Biochemist: A lone tyrosine, on a strand it shares with arginines, stands out at this site on our target, a DUF1330 domain-containing protein from Actinomycetes. The binder is an antibody Fv, numbered sequentially along each chain.

The target is: MAQYAERVREIVVAFGGTYRLRHREVRVLEGSWDREYLTLIEFPSMSRLMEFYESEEYRPWLELRKRSGEGDLIAVEG

The starting design is: VH: QVQLVQSGAEVKKPGESVKVSCKASGYTDDSGMSHWVRQAPGQGLEWMGWIFPNIQHTQYNEKFKGRVTITADKSTSTAYMELSSLRSEDTAVYYCARSDGDKAYWGQGTTVTVSS VL: DIQMTQSPSSLSASVGDRVTITCKASQNILDDLAWYQQKPGKAPKLLISSASSLQSGVPSRFSGSGSGTDFTLTISSLQPEDFATYFCQQSLTAPVTFGQGTKVEIK

Predicted starting complex, target first:
């Protein structure tokens, strides 16, 4: 767990990402949101975010996350 | 038994270049980031840049932009930092460092002296 | 860039004293702060990661606290081997930056 999180953090930072929230508990006020925690990462652009997401360095960790079925990952242009 | 061993001390003249090596051993996973940090005499630590050796992705401190080149040879588990156009203020101990999970490992340091 | 400001720049203390060193970041770095110890002629040694996580093999007299912009390293009872220079480091975003250091000297 700690080793996974630290390695992904290094990759995020290498592709220009900055964590704004890390593993913060969610308090649901309305709706059917069912995830307990939120991590928010900021990239300089959608293209830089996609470079990270599609990188060879991230791929093993992406596959691990998909296999576990844990969490959702979305990208939003701000 | 993670160990980072750096090349020996260098004495240089202004305008020359220096290339410091950092050989890693004892790692079970050598895909992590390699950092370079320097320390001038009596001064604090200054991050120079990193390399992510599997994809050869580098990032440099803008302060050194254009003068620093960091490379890695995965086959020998060795990272290199080259600093060009040396000045007297580049006199420092140069360190390589790598993370392995929640641990950090540092080389022994390489003293580079730039004498006028 | 995120500026890291340590205080004091130096201090004198006796064996057994409680020592407190502070580190202030110019912007919110969450808890992404590390503390290093460095002795003359040696590479820095990581003491604390993530503001408060004590590294394996580091004596329990060392502790870290804080989040956001204000962080503290505390040595509860100073020992002879603790006379050294201490640095904070942020790695939330590049460039990685360090505090200027705090030299802990024997009184």
């Amino acid at each position: 767990m700690a080793q996974y999180a630290e390695r992904v953090r290094e990759i995020v930072v290498a592709f220009g990402g900055t964590y704004r929230l890390r593993h913060r508990e969610v308090r649901v006020l309305e709706g059917s949101w069912d995830r307990e925690y939120l991590t928010l990462i900021e990239f300089p652009s959608m293209s830089r975010l996609m470079e990270f997401y599609e990188s060879e360095e991230y791929r093993p960790w992406l596959e691990l996350r998909k296999r576990s079925g844990e969490g959702d990952l979305i990208a939003v242009e701000g | 038994q993670v160990q980072l061993v750096q090349s020996g001390a260098e004495v240089k003249k202004p305008g020359e270049s220096v290339k410091v090596s950092c050989k890693a051993s004892g790692y079970t996973d050598d895909s992590g980031m390699s950092h370079w940090v320097r320390q001038a005499p009596g001064q604090g630590l200054e991050w120079m840049g990193w390399i992510f050796p599997n994809i050869q992705h580098t990032q440099y401190n803008e302060k050194f932009k254009g003068r620093v080149t960091i490379t890695a040879d995965k086959s020998t588990s060795t990272a290199y930092m080259e600093l060009s156009s040396l000045r007297s203020e580049d006199t420092a101990v140069y360190y390589c460092a790598r993370s392995d999970g929640d641990k950090a490992y540092w080389g022994q340091g390489t003293t580079v002296t730039v004498s006028s | 860039d995120i500026q890291m400001t340590q205080s004091p720049s130096s201090l004198s203390a006796s064996v057994g004293d409680r020592v407190t060193i502070t580190c202030k970041a110019s912007q919110n770095i969450l808890d992404d702060l590390a503390w290093y110890q460095q002795k003359p002629g040696k590479a820095p040694k990581l003491l604390i990661s993530s503001a408060s996580s004590l590294q394996s093999g580091v004596p329990s007299r060392f502790s870290g606290s804080g989040s956001g912009t204000d962080f503290t390293l505390t040595i509860s009872s100073l020992q002879p081997e603790d006379f050294a220079t201490y640095f904070c480091q942020q790695s939330l975003t590049a460039p990685v930056t360090f505090g200027q250091g705090t030299k802990v000297e024997i009184k």

Structural biologist: All the structures and binding changes here come from computation, and none has been measured. Each variant builds on the parent, the best design so far.

Biochemist: Take heavy D29E and G32H in CDR-H1, with light L30G and D32E in CDR-L1. What do the old residues touch?

Structural biologist: The starting design has no reliable placement on the target, so its contacts are unknown. The variant is predicted to bind worse. It cannot be placed either, which leaves the cause open.

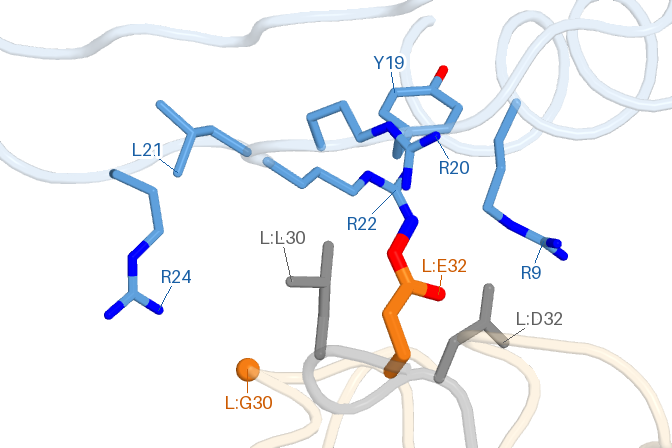
Light D32E and L30G are shown with target R9, Y19 and R22, with old side chains gray, new ones orange and target residues blue. Dashes in these pictures mark polar contacts in a single prediction; the text counts only contacts that most of the models share.

Biochemist: What about heavy H57Y in CDR-H2, light D32Y, and light L92R in CDR-L3?

Structural biologist: The predicted effect is negative. Added positive charge might suit an arginine-rich site poorly, but no dependable contacts support that guess.

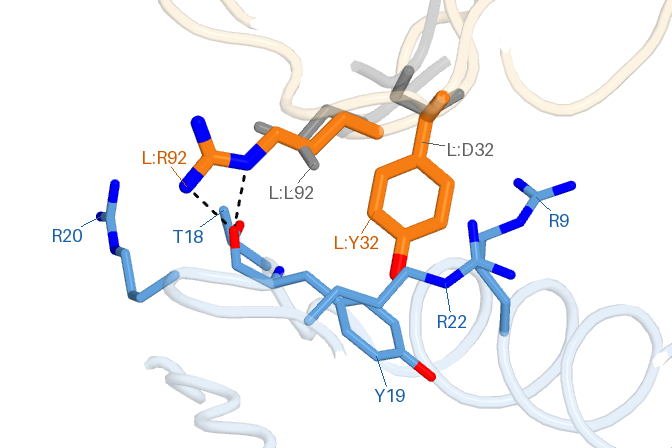
Light L92R and D32Y appear with target R9, T18, Y19 and R22.

Biochemist: And light L30Y, D32F and L92N?

Structural biologist: Together they are predicted to impair binding. With the pose still uncertain, I cannot separate the two new rings from the new amide.

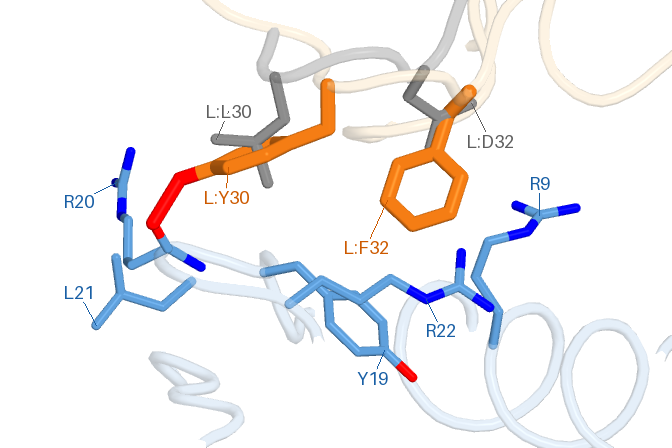
Light L30Y and D32F appear with target R9, Y19 and R22.

Biochemist: How about heavy Q59E in CDR-H2, heavy S99T in CDR-H3, and light L30M?

Structural biologist: This variant is predicted to bind more weakly. The side chains change little in size, and no trustworthy pose explains the loss.

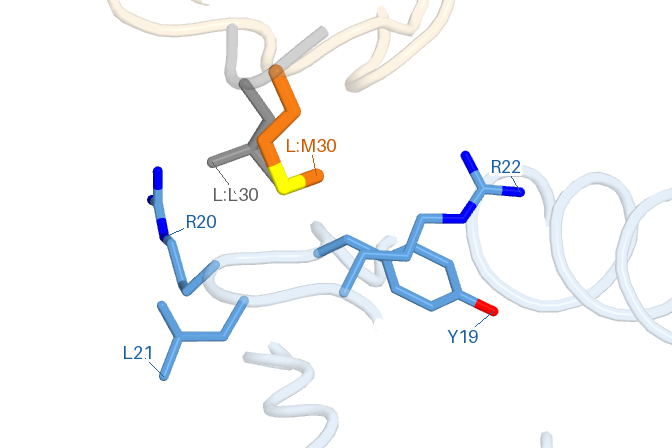
Light L30M is shown with target Y19, R20, L21 and R22.

Biochemist: What does heavy W50L, in CDR-H2, do alone?

Structural biologist: The predicted effect is roughly neutral, so the parent stays. The large ring seems dispensable in this background, though neither design settles convincingly.

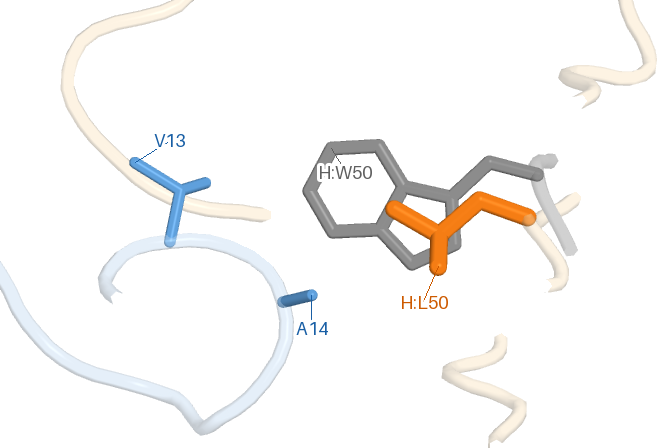
Heavy W50L is shown with target V13 and A14.

Biochemist: Next come heavy G32E, N54Y and S99K, one in each heavy loop.

Structural biologist: That set is predicted to bind worse. It adds bulk and opposite charges, but offers no reliable geometry to interpret.

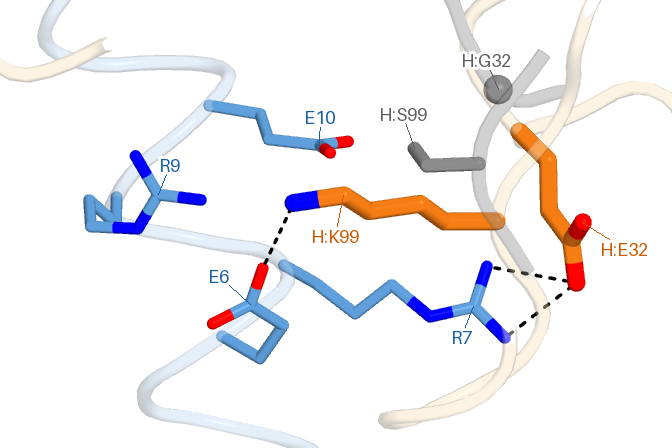
Heavy S99K and G32E appear with target E6, R7, R9 and E10.

Biochemist: And heavy G32T and D100E, in CDR-H1 and CDR-H3, with light S91Y and L92D in CDR-L3?

Structural biologist: The combination is predicted to impair binding. Its placement is unresolved, so no contact accounts for that.

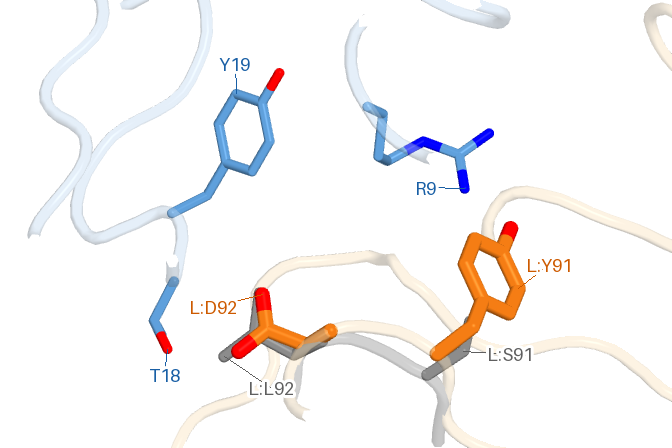
Light L92D and S91Y appear with target R9, T18 and Y19.

Biochemist: What about light S91Y by itself?

Structural biologist: It is predicted to bind better, and becomes the parent. A credible pose emerges, with light Y91 lying against R9 on the target's helix. An aromatic ring can cover an arginine's flat, charged end and its aliphatic stem, which serine is probably too small to do. The other edits in the previous variant apparently outweigh this benefit.

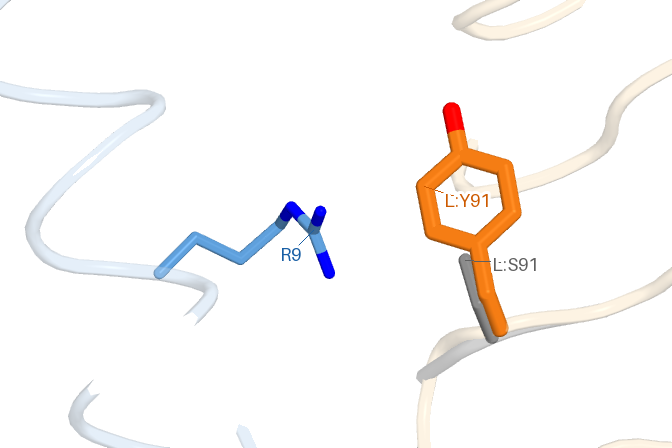
Light S91Y is shown with target R9.

Biochemist: On that parent, how does light L30F fare?

Structural biologist: The leucine rests against the target strand at Y19, R20 and R22. With phenylalanine, the variant is predicted to bind far more weakly, and the pose becomes unreliable. Perhaps the rigid ring does not fit there. Glycine, tyrosine and methionine at this position also belong to losing variants, though alongside other edits.

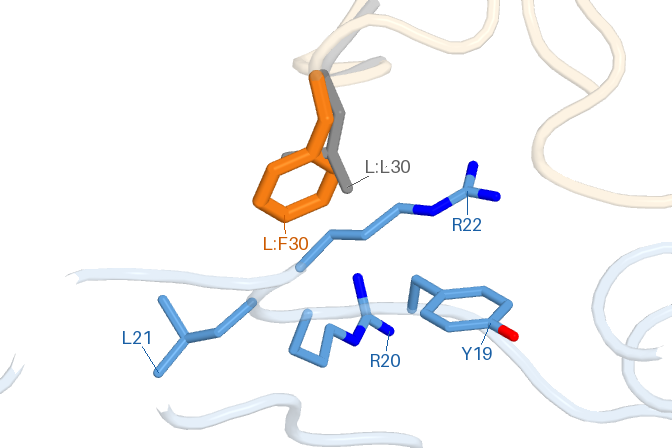
Light L30F is shown with target Y19, R20, L21 and R22.

Biochemist: Consider heavy M33F in CDR-H1, heavy N54S and light D32F.

Structural biologist: In the parent, heavy M33 contacts target E10 and A14, heavy N54 grazes target E57, and light D32 forms a salt bridge with target R22. The predicted effect is strongly positive, and all three edits are carried forward.

The pose shifts. Heavy F33 now covers target V13 as well as E10 and A14, heavy S54 hydrogen-bonds to E57 in a target loop, and light F32 lies against target R9, Y19 and R22. Heavy F52 trades target E57 for E10, and heavy I55 and H57 reach target A14. Heavy H57 lets go of target F15, and light L92 of target T18. Broader coverage of helix and strand plausibly repays the lost salt bridge, but no edit earns the credit alone, and light D32F also occurs in an earlier losing set.

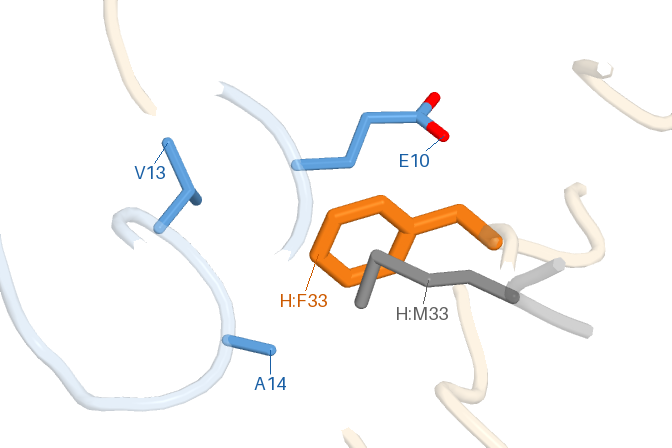
Heavy M33F is shown with target E10, V13 and A14.

Biochemist: What of heavy F52V and S54V in CDR-H2, with light Y91F and L92E?

Structural biologist: Heavy F52 sits against target E10, I11 and A14, and heavy S54 bonds to target E57. Light Y91 covers target R9, while light L92 only brushes target Y19. The variant is predicted to bind much worse, and has no dependable pose. Removing a ring and a hydrogen-bonding hydroxyl from CDR-H2 could both matter, but the four edits are confounded.

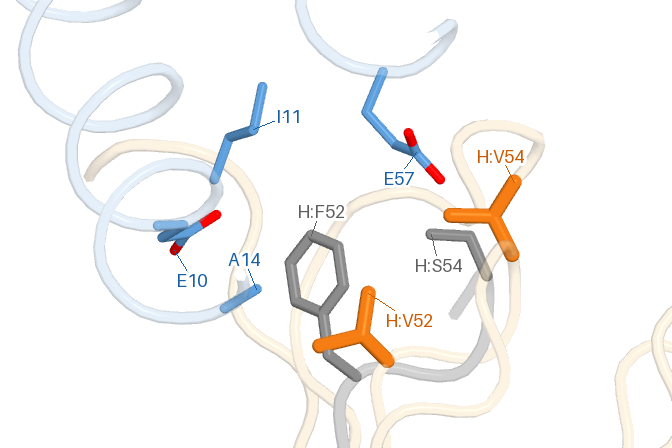
Heavy F52V and S54V appear with target E10, I11, A14 and E57.

Biochemist: And light Y91D, putting an acid where the ring meets target R9?

Structural biologist: The predicted effect is strongly negative, even though the aspartate forms a salt bridge with R9. Across the interface, heavy F52 slips from target E10 back to E57, and heavy I55 and H57 lose their packing against target A14. I infer that the ring helps hold the whole Fv against the helix in a way the short charged side chain cannot.

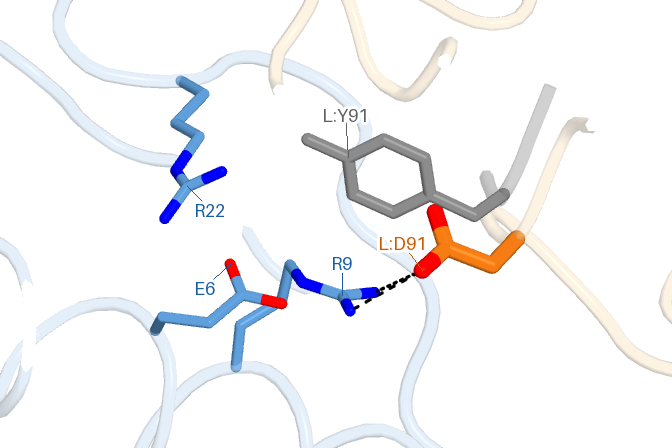
Light Y91D is shown with target E6, R9 and R22.

Biochemist: How about heavy F33H, where phenylalanine covers target E10, V13 and A14?

Structural biologist: That edit is predicted to impair binding severely, and the binder can no longer be placed with confidence. Histidine keeps a ring but is smaller and more polar, probably a poor match for the valine and alanine.

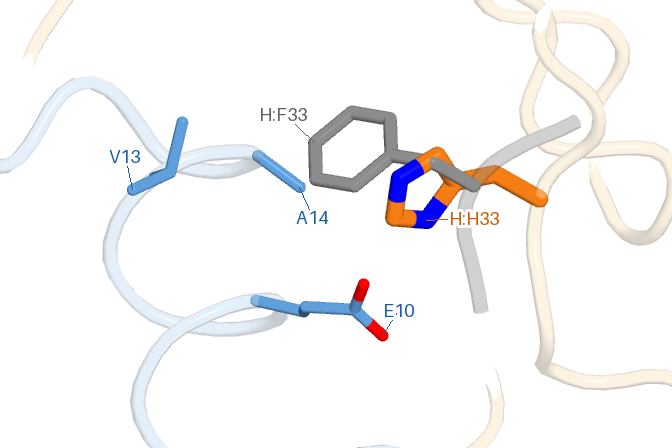
Heavy F33H, laid onto the parent's pose, appears with target E10, V13 and A14.

Biochemist: Then heavy S31A and G32T in CDR-H1, heavy D102F in CDR-H3, and light V96Y in CDR-L3?

Structural biologist: Heavy S31 hydrogen-bonds to target R7. Heavy G32 just reaches target E10, heavy D102 skims target A2 and E6, and light V96 has no consistent partner. This variant is predicted to bind more tightly, and becomes the parent.

Heavy A31 now meets target E57, heavy T32 leans on target R7, heavy F102 rests on target Q3, and light Y96 grazes target V13. Hydrogen bonds appear between the heavy F33 backbone and target E10, and between heavy H57 and the backbone of target A14. Lost are the packing of heavy W50 on target V13 and heavy H57 on target A14, and the bond from heavy S99 to target E10. The new contacts may outweigh these, and removing an acid near target E6 may help. No edit is isolated, though, and heavy G32T also appears in an earlier losing variant.

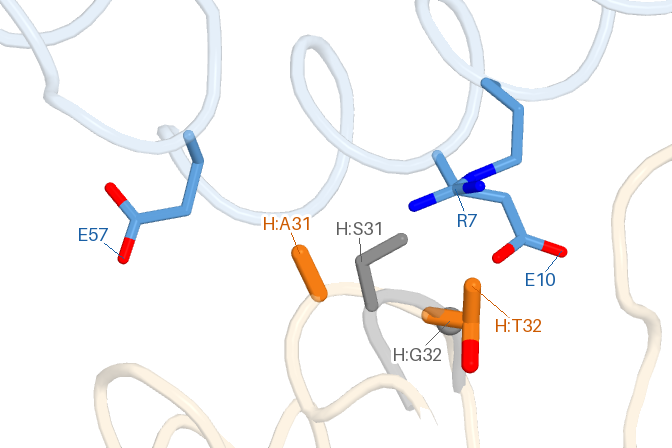
Heavy S31A and G32T appear with target R7, E10 and E57.

Biochemist: What about heavy W50Y and D100Y with light D31F?

Structural biologist: Heavy W50 lightly contacts target V13 and A14, the backbone of heavy D100 hydrogen-bonds to target Q3, and light D31 makes a salt bridge with target R22. The variant is predicted to bind far worse, with no reliable placement. Losing that charge pair is one plausible cause, and crowding by the added rings is another.

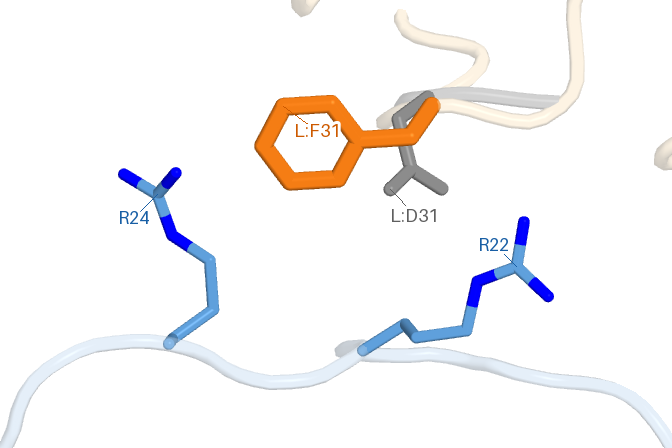
Light D31F, laid onto the parent's pose, appears with target R22 and R24.

Biochemist: Which design is best overall?

Structural biologist: The one carrying heavy S31A, G32T, M33F, N54S and D102F with light D32F, S91Y and V96Y. It is predicted to bind far better than the start, with moderate confidence in the modelled interface.

Its sequence is: VH: QVQLVQSGAEVKKPGESVKVSCKASGYTDDATFSHWVRQAPGQGLEWMGWIFPSIQHTQYNEKFKGRVTITADKSTSTAYMELSSLRSEDTAVYYCARSDGFKAYWGQGTTVTVSS VL: DIQMTQSPSSLSASVGDRVTITCKASQNILDFLAWYQQKPGKAPKLLISSASSLQSGVPSRFSGSGSGTDFTLTISSLQPEDFATYFCQQYLTAPYTFGQGTKVEIK

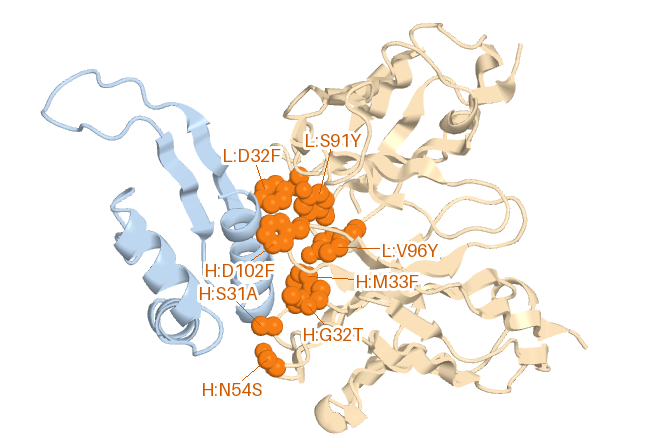
The final complex shows the target in pale blue, the binder in pale orange and side chains that differ from the start as orange spheres.

Biochemist: So what does this target want from a binder?

Structural biologist: The predictions favor aromatic side chains against its helix: tyrosine at light 91 for target R9, and phenylalanine at heavy 33 for target E10, V13 and A14. On the strand they favor leucine at light 30. Single edits support those three choices.

With less certainty, since the evidence comes from grouped edits, they favor phenylalanines at heavy 52, heavy 102 and light 32, small residues at heavy 31 and 32, a short hydrogen-bond donor at heavy 54 for target E57, and an acid at light 31 for target R22. In the final model, heavy D29 also pairs with target R7, and heavy I55 covers target A14 and F15.

They argue against phenylalanine at light 30, a polar ring at heavy 33, and trading the tyrosine at light 91 for aspartate, even when that makes a salt bridge.